The target was Ribonuclease P protein component 3 from Candidatus Bathyarchaeota archaeon.

Target sequence: MKRLFVDLHLCPPMNQIEKVRSLVEKSAELGYNAVGLTLPIKMKKENIDIIRKICEDLGLDFVTRIDLAPKRAKELLNILKRIRRKFEVIAVQCNTKEVAIQAAKDRRVDLLLFSLNNPKRHFFSASEASLASEKNSALEINLAPLLYLGGAARIRLMKILRRDVLIARKFGVPIVLSSGCDSPHLLRKPEDYAFLAYLIGLDPYVARESLSSNPMEIIKRNRKKLSPNYVCPGVYIVKRGEDC

Starting nanobody, numbered sequentially along the chain: QVQLQESGGGLVQPGGSLRLSCAASGFTVSDRSTGWFRQAPGKEREFVAASRAETGITNYADSVKGRFTISTDNAKNTVYLQMNSLNSGDTAVYYCAARKNGFFTSSAPEAYAYWGQGTQVTVSS

Nothing was measured at the bench; all structures and effects on binding were computed.

The first variant combined F103Y and T105V in CDR3, and its predicted binding was stronger than the starting design's. F103 had rested against the target's N136 and hydrogen-bonded to it through the backbone. Tyrosine kept both interactions and also reached target residues E217 and R221, forming a hydrogen bond with the arginine. Position 105 only grazed the target's E209, S213 and N214, before and after. The added hydroxyl offered a plausible explanation, but neither edit was tested alone. Both were carried forward in what became the current lead.

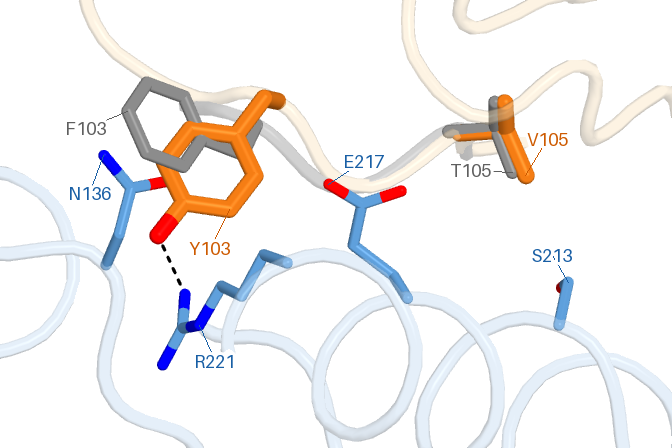
F103Y and T105V beside target N136, S213, E217 and R221, with old side chains in gray, new ones in orange and target residues in blue. Only one of the repeated predictions is pictured each time, with dashes for its possible hydrogen bonds; only those that persist from model to model count as bonds in the text.

Y103N together with S107G came out far behind in the prediction, and the nanobody could not be placed reliably on the target. In the current lead, S107 lay against the target's Y205 and hydrogen-bonded to its E209 through both backbone and side chain. Glycine removed that hydroxyl and may have loosened the loop, while asparagine shortened the reach of position 103. Their effects could not be separated.

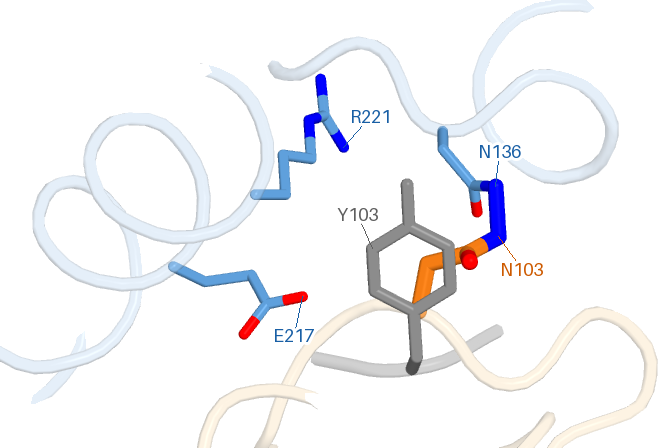
Y103N with target N136, E217 and R221.

With A108L, also in CDR3, predicted affinity increased. Alanine had scarcely reached the target's R169, whereas leucine settled against both R169 and V206 on the target's helices. An arginine's aliphatic stem and a valine can offer a small nonpolar surface, which the longer side chain probably covered better. The edit joined the current lead.

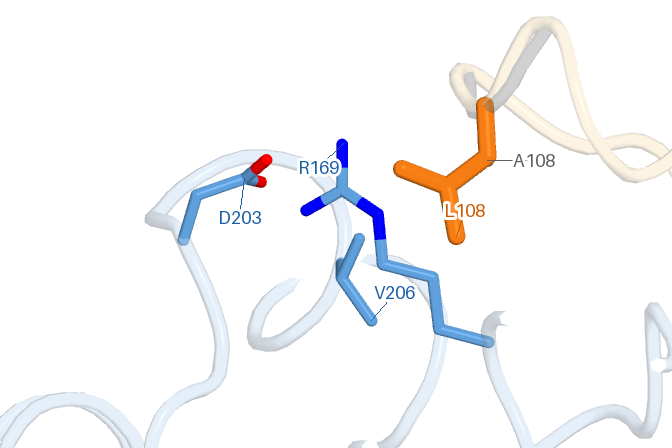
A108L with target R169, D203 and V206.

F104H made predicted binding much weaker. This CDR3 phenylalanine had nestled among the target's N136, P174, N214, E217 and I218. Histidine retained contact with P174 and E217 and hydrogen-bonded to the latter, but the nanobody adopted a different pose. A smaller, more polar ring apparently could not anchor the loop in the same way, even with a new hydrogen bond.

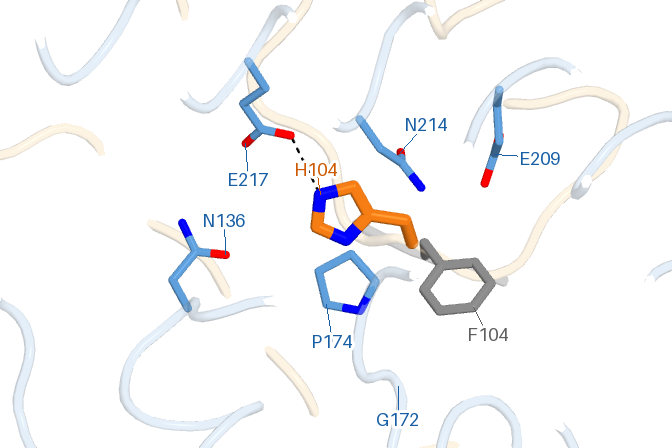
F104H, with the old binder laid onto the new pose, among target N136, G172, P174, E209, N214 and E217.

Pairing I57L in CDR2 with N101M in CDR3 was expected to hurt badly, and it yielded no trustworthy binding arrangement. I57 had fitted against the target's helical residues S213, M216, E217 and K220. N101 had touched the target's E134 and made a backbone hydrogen bond to its N136. Leucine's different branching may have spoiled the helix fit, or methionine may have suited its polar surroundings poorly, but the pair left the cause open.

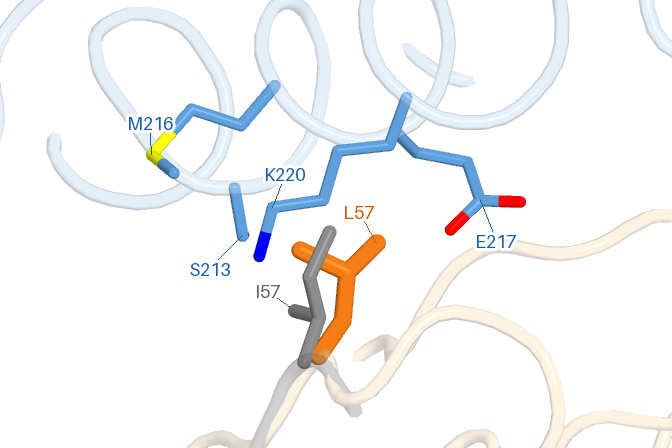
I57L, laid onto the earlier design's pose, with target S213, M216, E217 and K220.

Y103D left predicted affinity about the same and was not kept. In the current lead, Y103 still contacted the target's N136 and E217, though its hydrogen bond to R221 no longer appeared. Aspartate preserved those contacts, including the backbone bond to N136, and formed a salt bridge with R221. It also brought a negative charge close to E217, so attraction and repulsion may have cancelled.

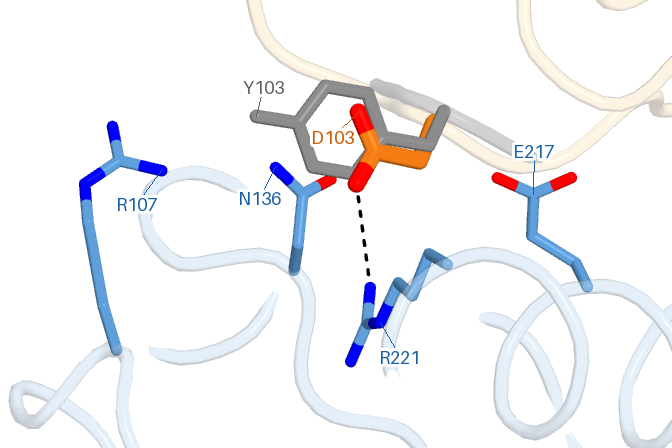
Y103D with target R107, N136, E217 and R221.

Removing that side chain altogether, with Y103G, came out ahead in the prediction. Glycine kept the backbone hydrogen bond to the target's N136 but gave up the ring's packing against N136 and E217, and the binder's N101 lost its own backbone bond to N136. These contacts did not explain the gain. Glycine may have let the loop bend more comfortably next to the binder's F104, and the aromatic ring at 103 was evidently dispensable. This variant became the current lead, carrying G103, V105 and L108.

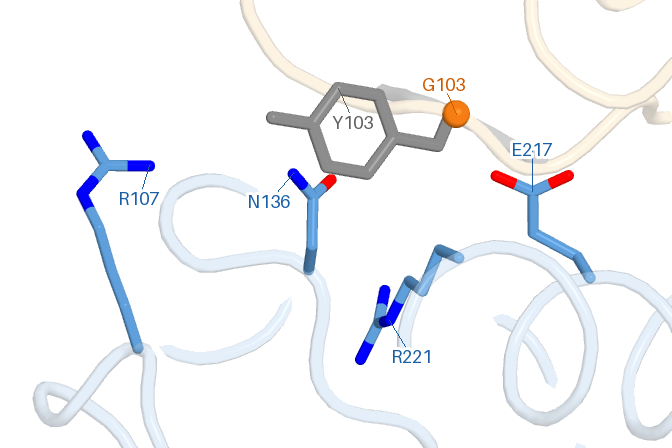
Y103G with target R107, N136, E217 and R221.

L108V made no appreciable difference to predicted binding, so leucine stayed. Valine still leaned on the target's R169 but no longer on its V206. Taken with the earlier gain over alanine, this suggested that reaching R169 was the more useful part of the contact.

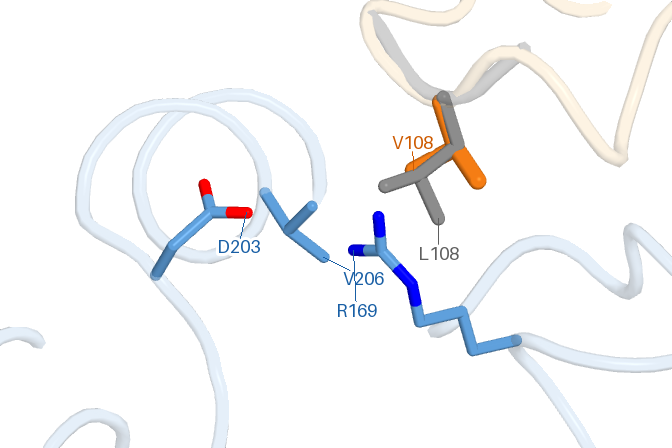
L108V with target R169, D203 and V206.

Predicted affinity decreased with E110L. This CDR3 glutamate had lain alongside the target's R169 and formed a salt bridge with it, while leucine made only a glancing contact. The arginine seemed to favor two kinds of partner, a nonpolar one at binder position 108 and an acidic one at 110.

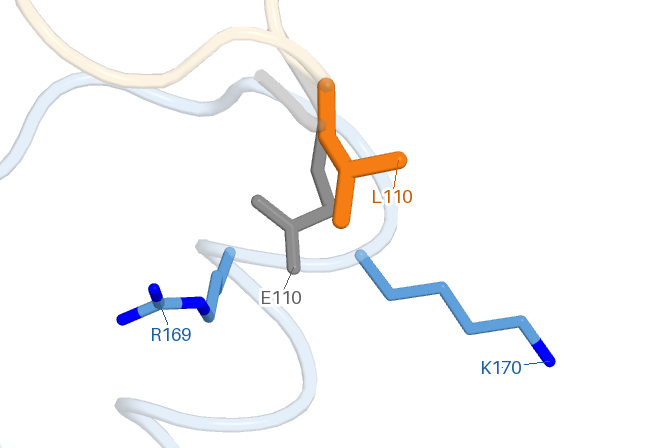
E110L with target R169 and K170.

The CDR2 edit N59K fell far behind the current lead in the prediction. Asparagine had hydrogen-bonded to the target's S213; lysine instead stretched along E209 and S213 and bonded to N214. New hydrogen bonds also appeared from binder R99 to target S133 and from the backbone of binder V105 to target E217. However, CDR2 lost the R52 salt bridge and T55 hydrogen bond to E217, along with the packing of I57 against S213. The longer, charged side chain probably unseated that loop, and the new contacts did not appear to compensate.

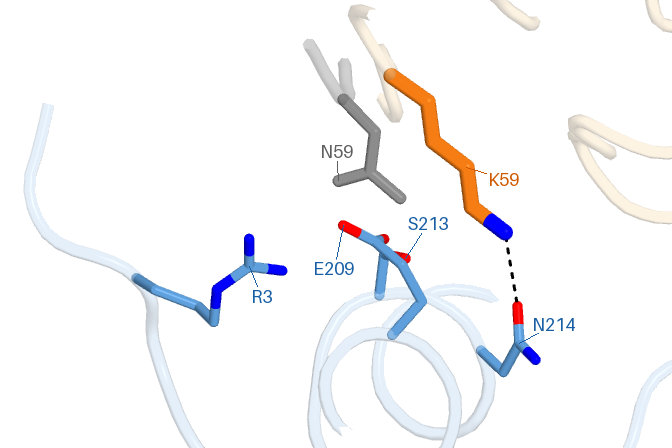
N59K with target R3, E209, S213 and N214.

For F104S with S107Y, predicted binding was far weaker, and no dependable complex emerged. Serine removed the ring that, in the current lead, touched the target's R221 as well as N136, P174, N214, E217 and I218. Tyrosine added bulk where the binder's small S107 had bonded to target E209. Either change could have been disruptive.

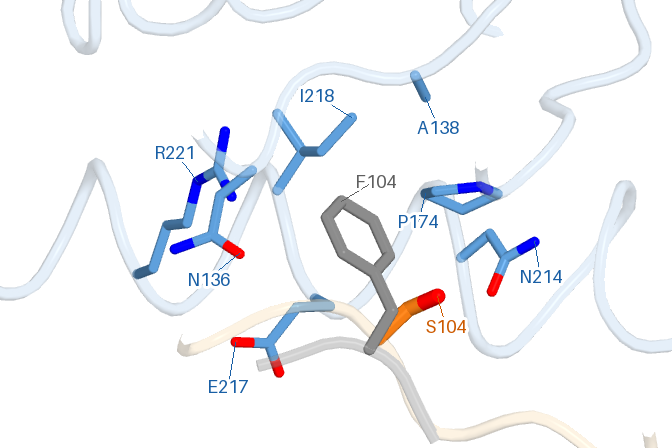
F104S, laid onto the earlier design's pose, with target N136, A138, P174, N214, E217, I218 and R221.

F104G with S107F was also expected to hurt severely, again leaving the nanobody's placement uncertain. Position 104 lost its side chain entirely, and position 107 exchanged a hydroxyl for a large ring. Because S107 was edited only alongside other positions, its own importance remained an inference from its contacts.

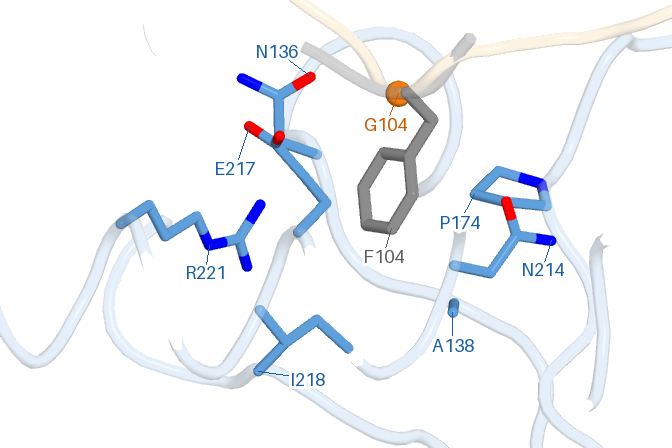
F104G, laid onto the earlier design's pose, with target N136, A138, P174, N214, E217, I218 and R221.

F104R alone sharply decreased predicted affinity and gave no reliable structure to inspect. Arginine might in principle have paired with the target's E217, but it would also have put a flexible, charged group near the target's nonpolar P174 and I218 and its positive R221. Together with the histidine variant, this suggested that the site preferred a flat hydrophobic ring and that size alone was insufficient.

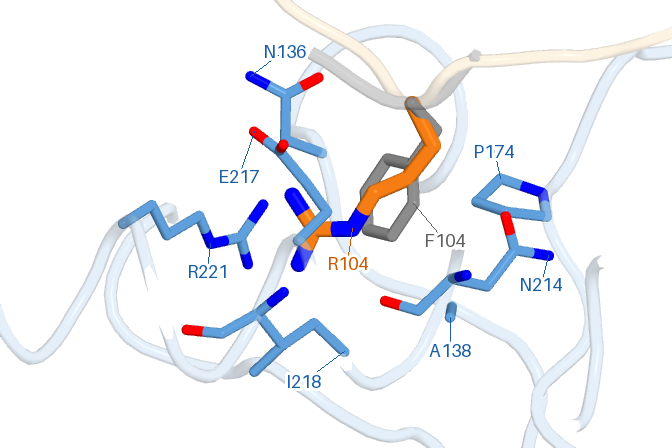
F104R, laid onto the earlier design's pose, with target N136, A138, P174, N214, E217, I218 and R221.

The variant carrying R52V and N101Y came out behind in the prediction. Valine still touched the target's E217 but could not replace arginine's salt bridge. Tyrosine extended the contact at position 101 from target E134 to S133. Elsewhere, binder N59 gained a hydrogen bond to target R3, and binder E110 lost its packing against target R169. The missing salt bridge was a plausible cause, though the edits were not separated.

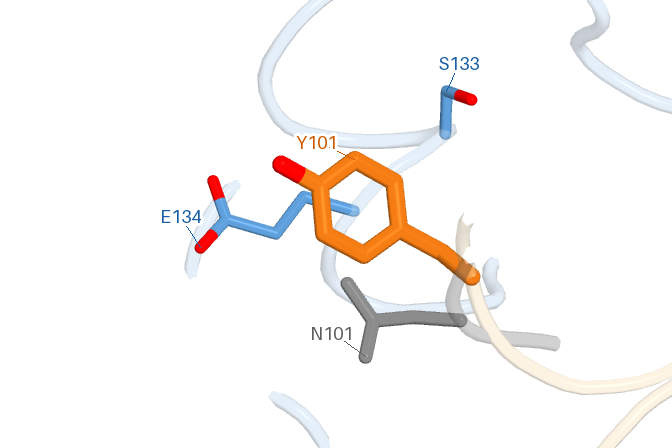
N101Y with target S133 and E134.

E54D in CDR2 made predicted binding much weaker. Glutamate had rested against the target's K224, which aspartate hardly reached, and the binder's E110 again lost its packing against target R169. With the charge unchanged, side-chain length appeared to matter, although these modest contact changes did not fully account for so large a drop.

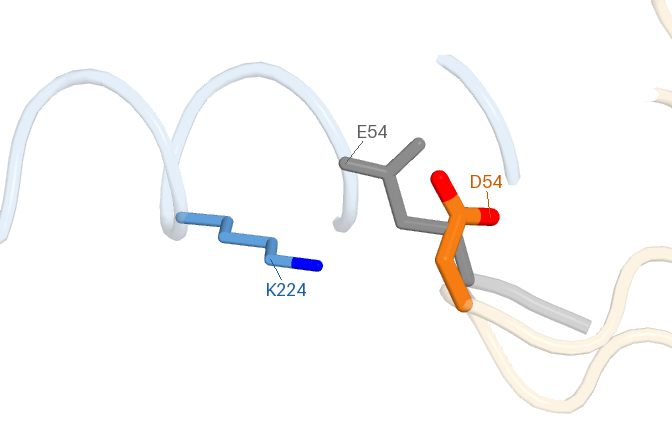
E54D with target K224.

The best design overall was the one produced by Y103G. It differed from the start by F103G, T105V and A108L, its predicted binding was far stronger, and its interface was modelled with confidence.

Final sequence: QVQLQESGGGLVQPGGSLRLSCAASGFTVSDRSTGWFRQAPGKEREFVAASRAETGITNYADSVKGRFTISTDNAKNTVYLQMNSLNSGDTAVYYCAARKNGGFVSSLPEAYAYWGQGTQVTVSS

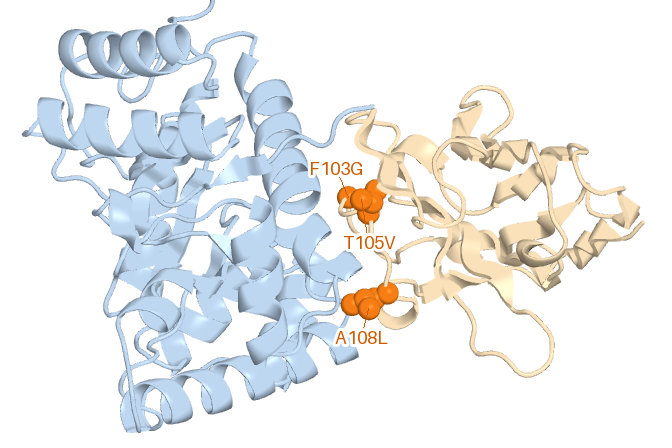
The whole final complex, with the target in pale blue, the binder in pale orange and side chains that differ from the start as orange spheres.

For this target, the predictions favored a CDR3 anchored by phenylalanine at 104, set against the target's P174, I218 and their neighbors. Glycine did best at binder position 103, where the backbone supplied the hydrogen bond to target N136. Around target R169, the preferred pair was an aliphatic side chain larger than alanine at 108 and glutamate at 110. A small hydrogen-bonding residue at 107 appeared to suit target E209, while the contribution of the binder's V105 stayed unresolved.

In CDR2, the predictions favored keeping the original fit: the full length of E54 against target K224 and the compact, neutral N59 at target S213. Contacts and paired edits also pointed, less directly, to R52 and T55 bonding with target E217 and to I57 lying along that helix. The changes to avoid were polar or charged replacements at 104, lysine at 59, a shorter acid at 54 and loss of the salt bridge at 110, and probably the one at 52. Extra contacts were no guarantee of stronger predicted binding, especially when they displaced existing ones.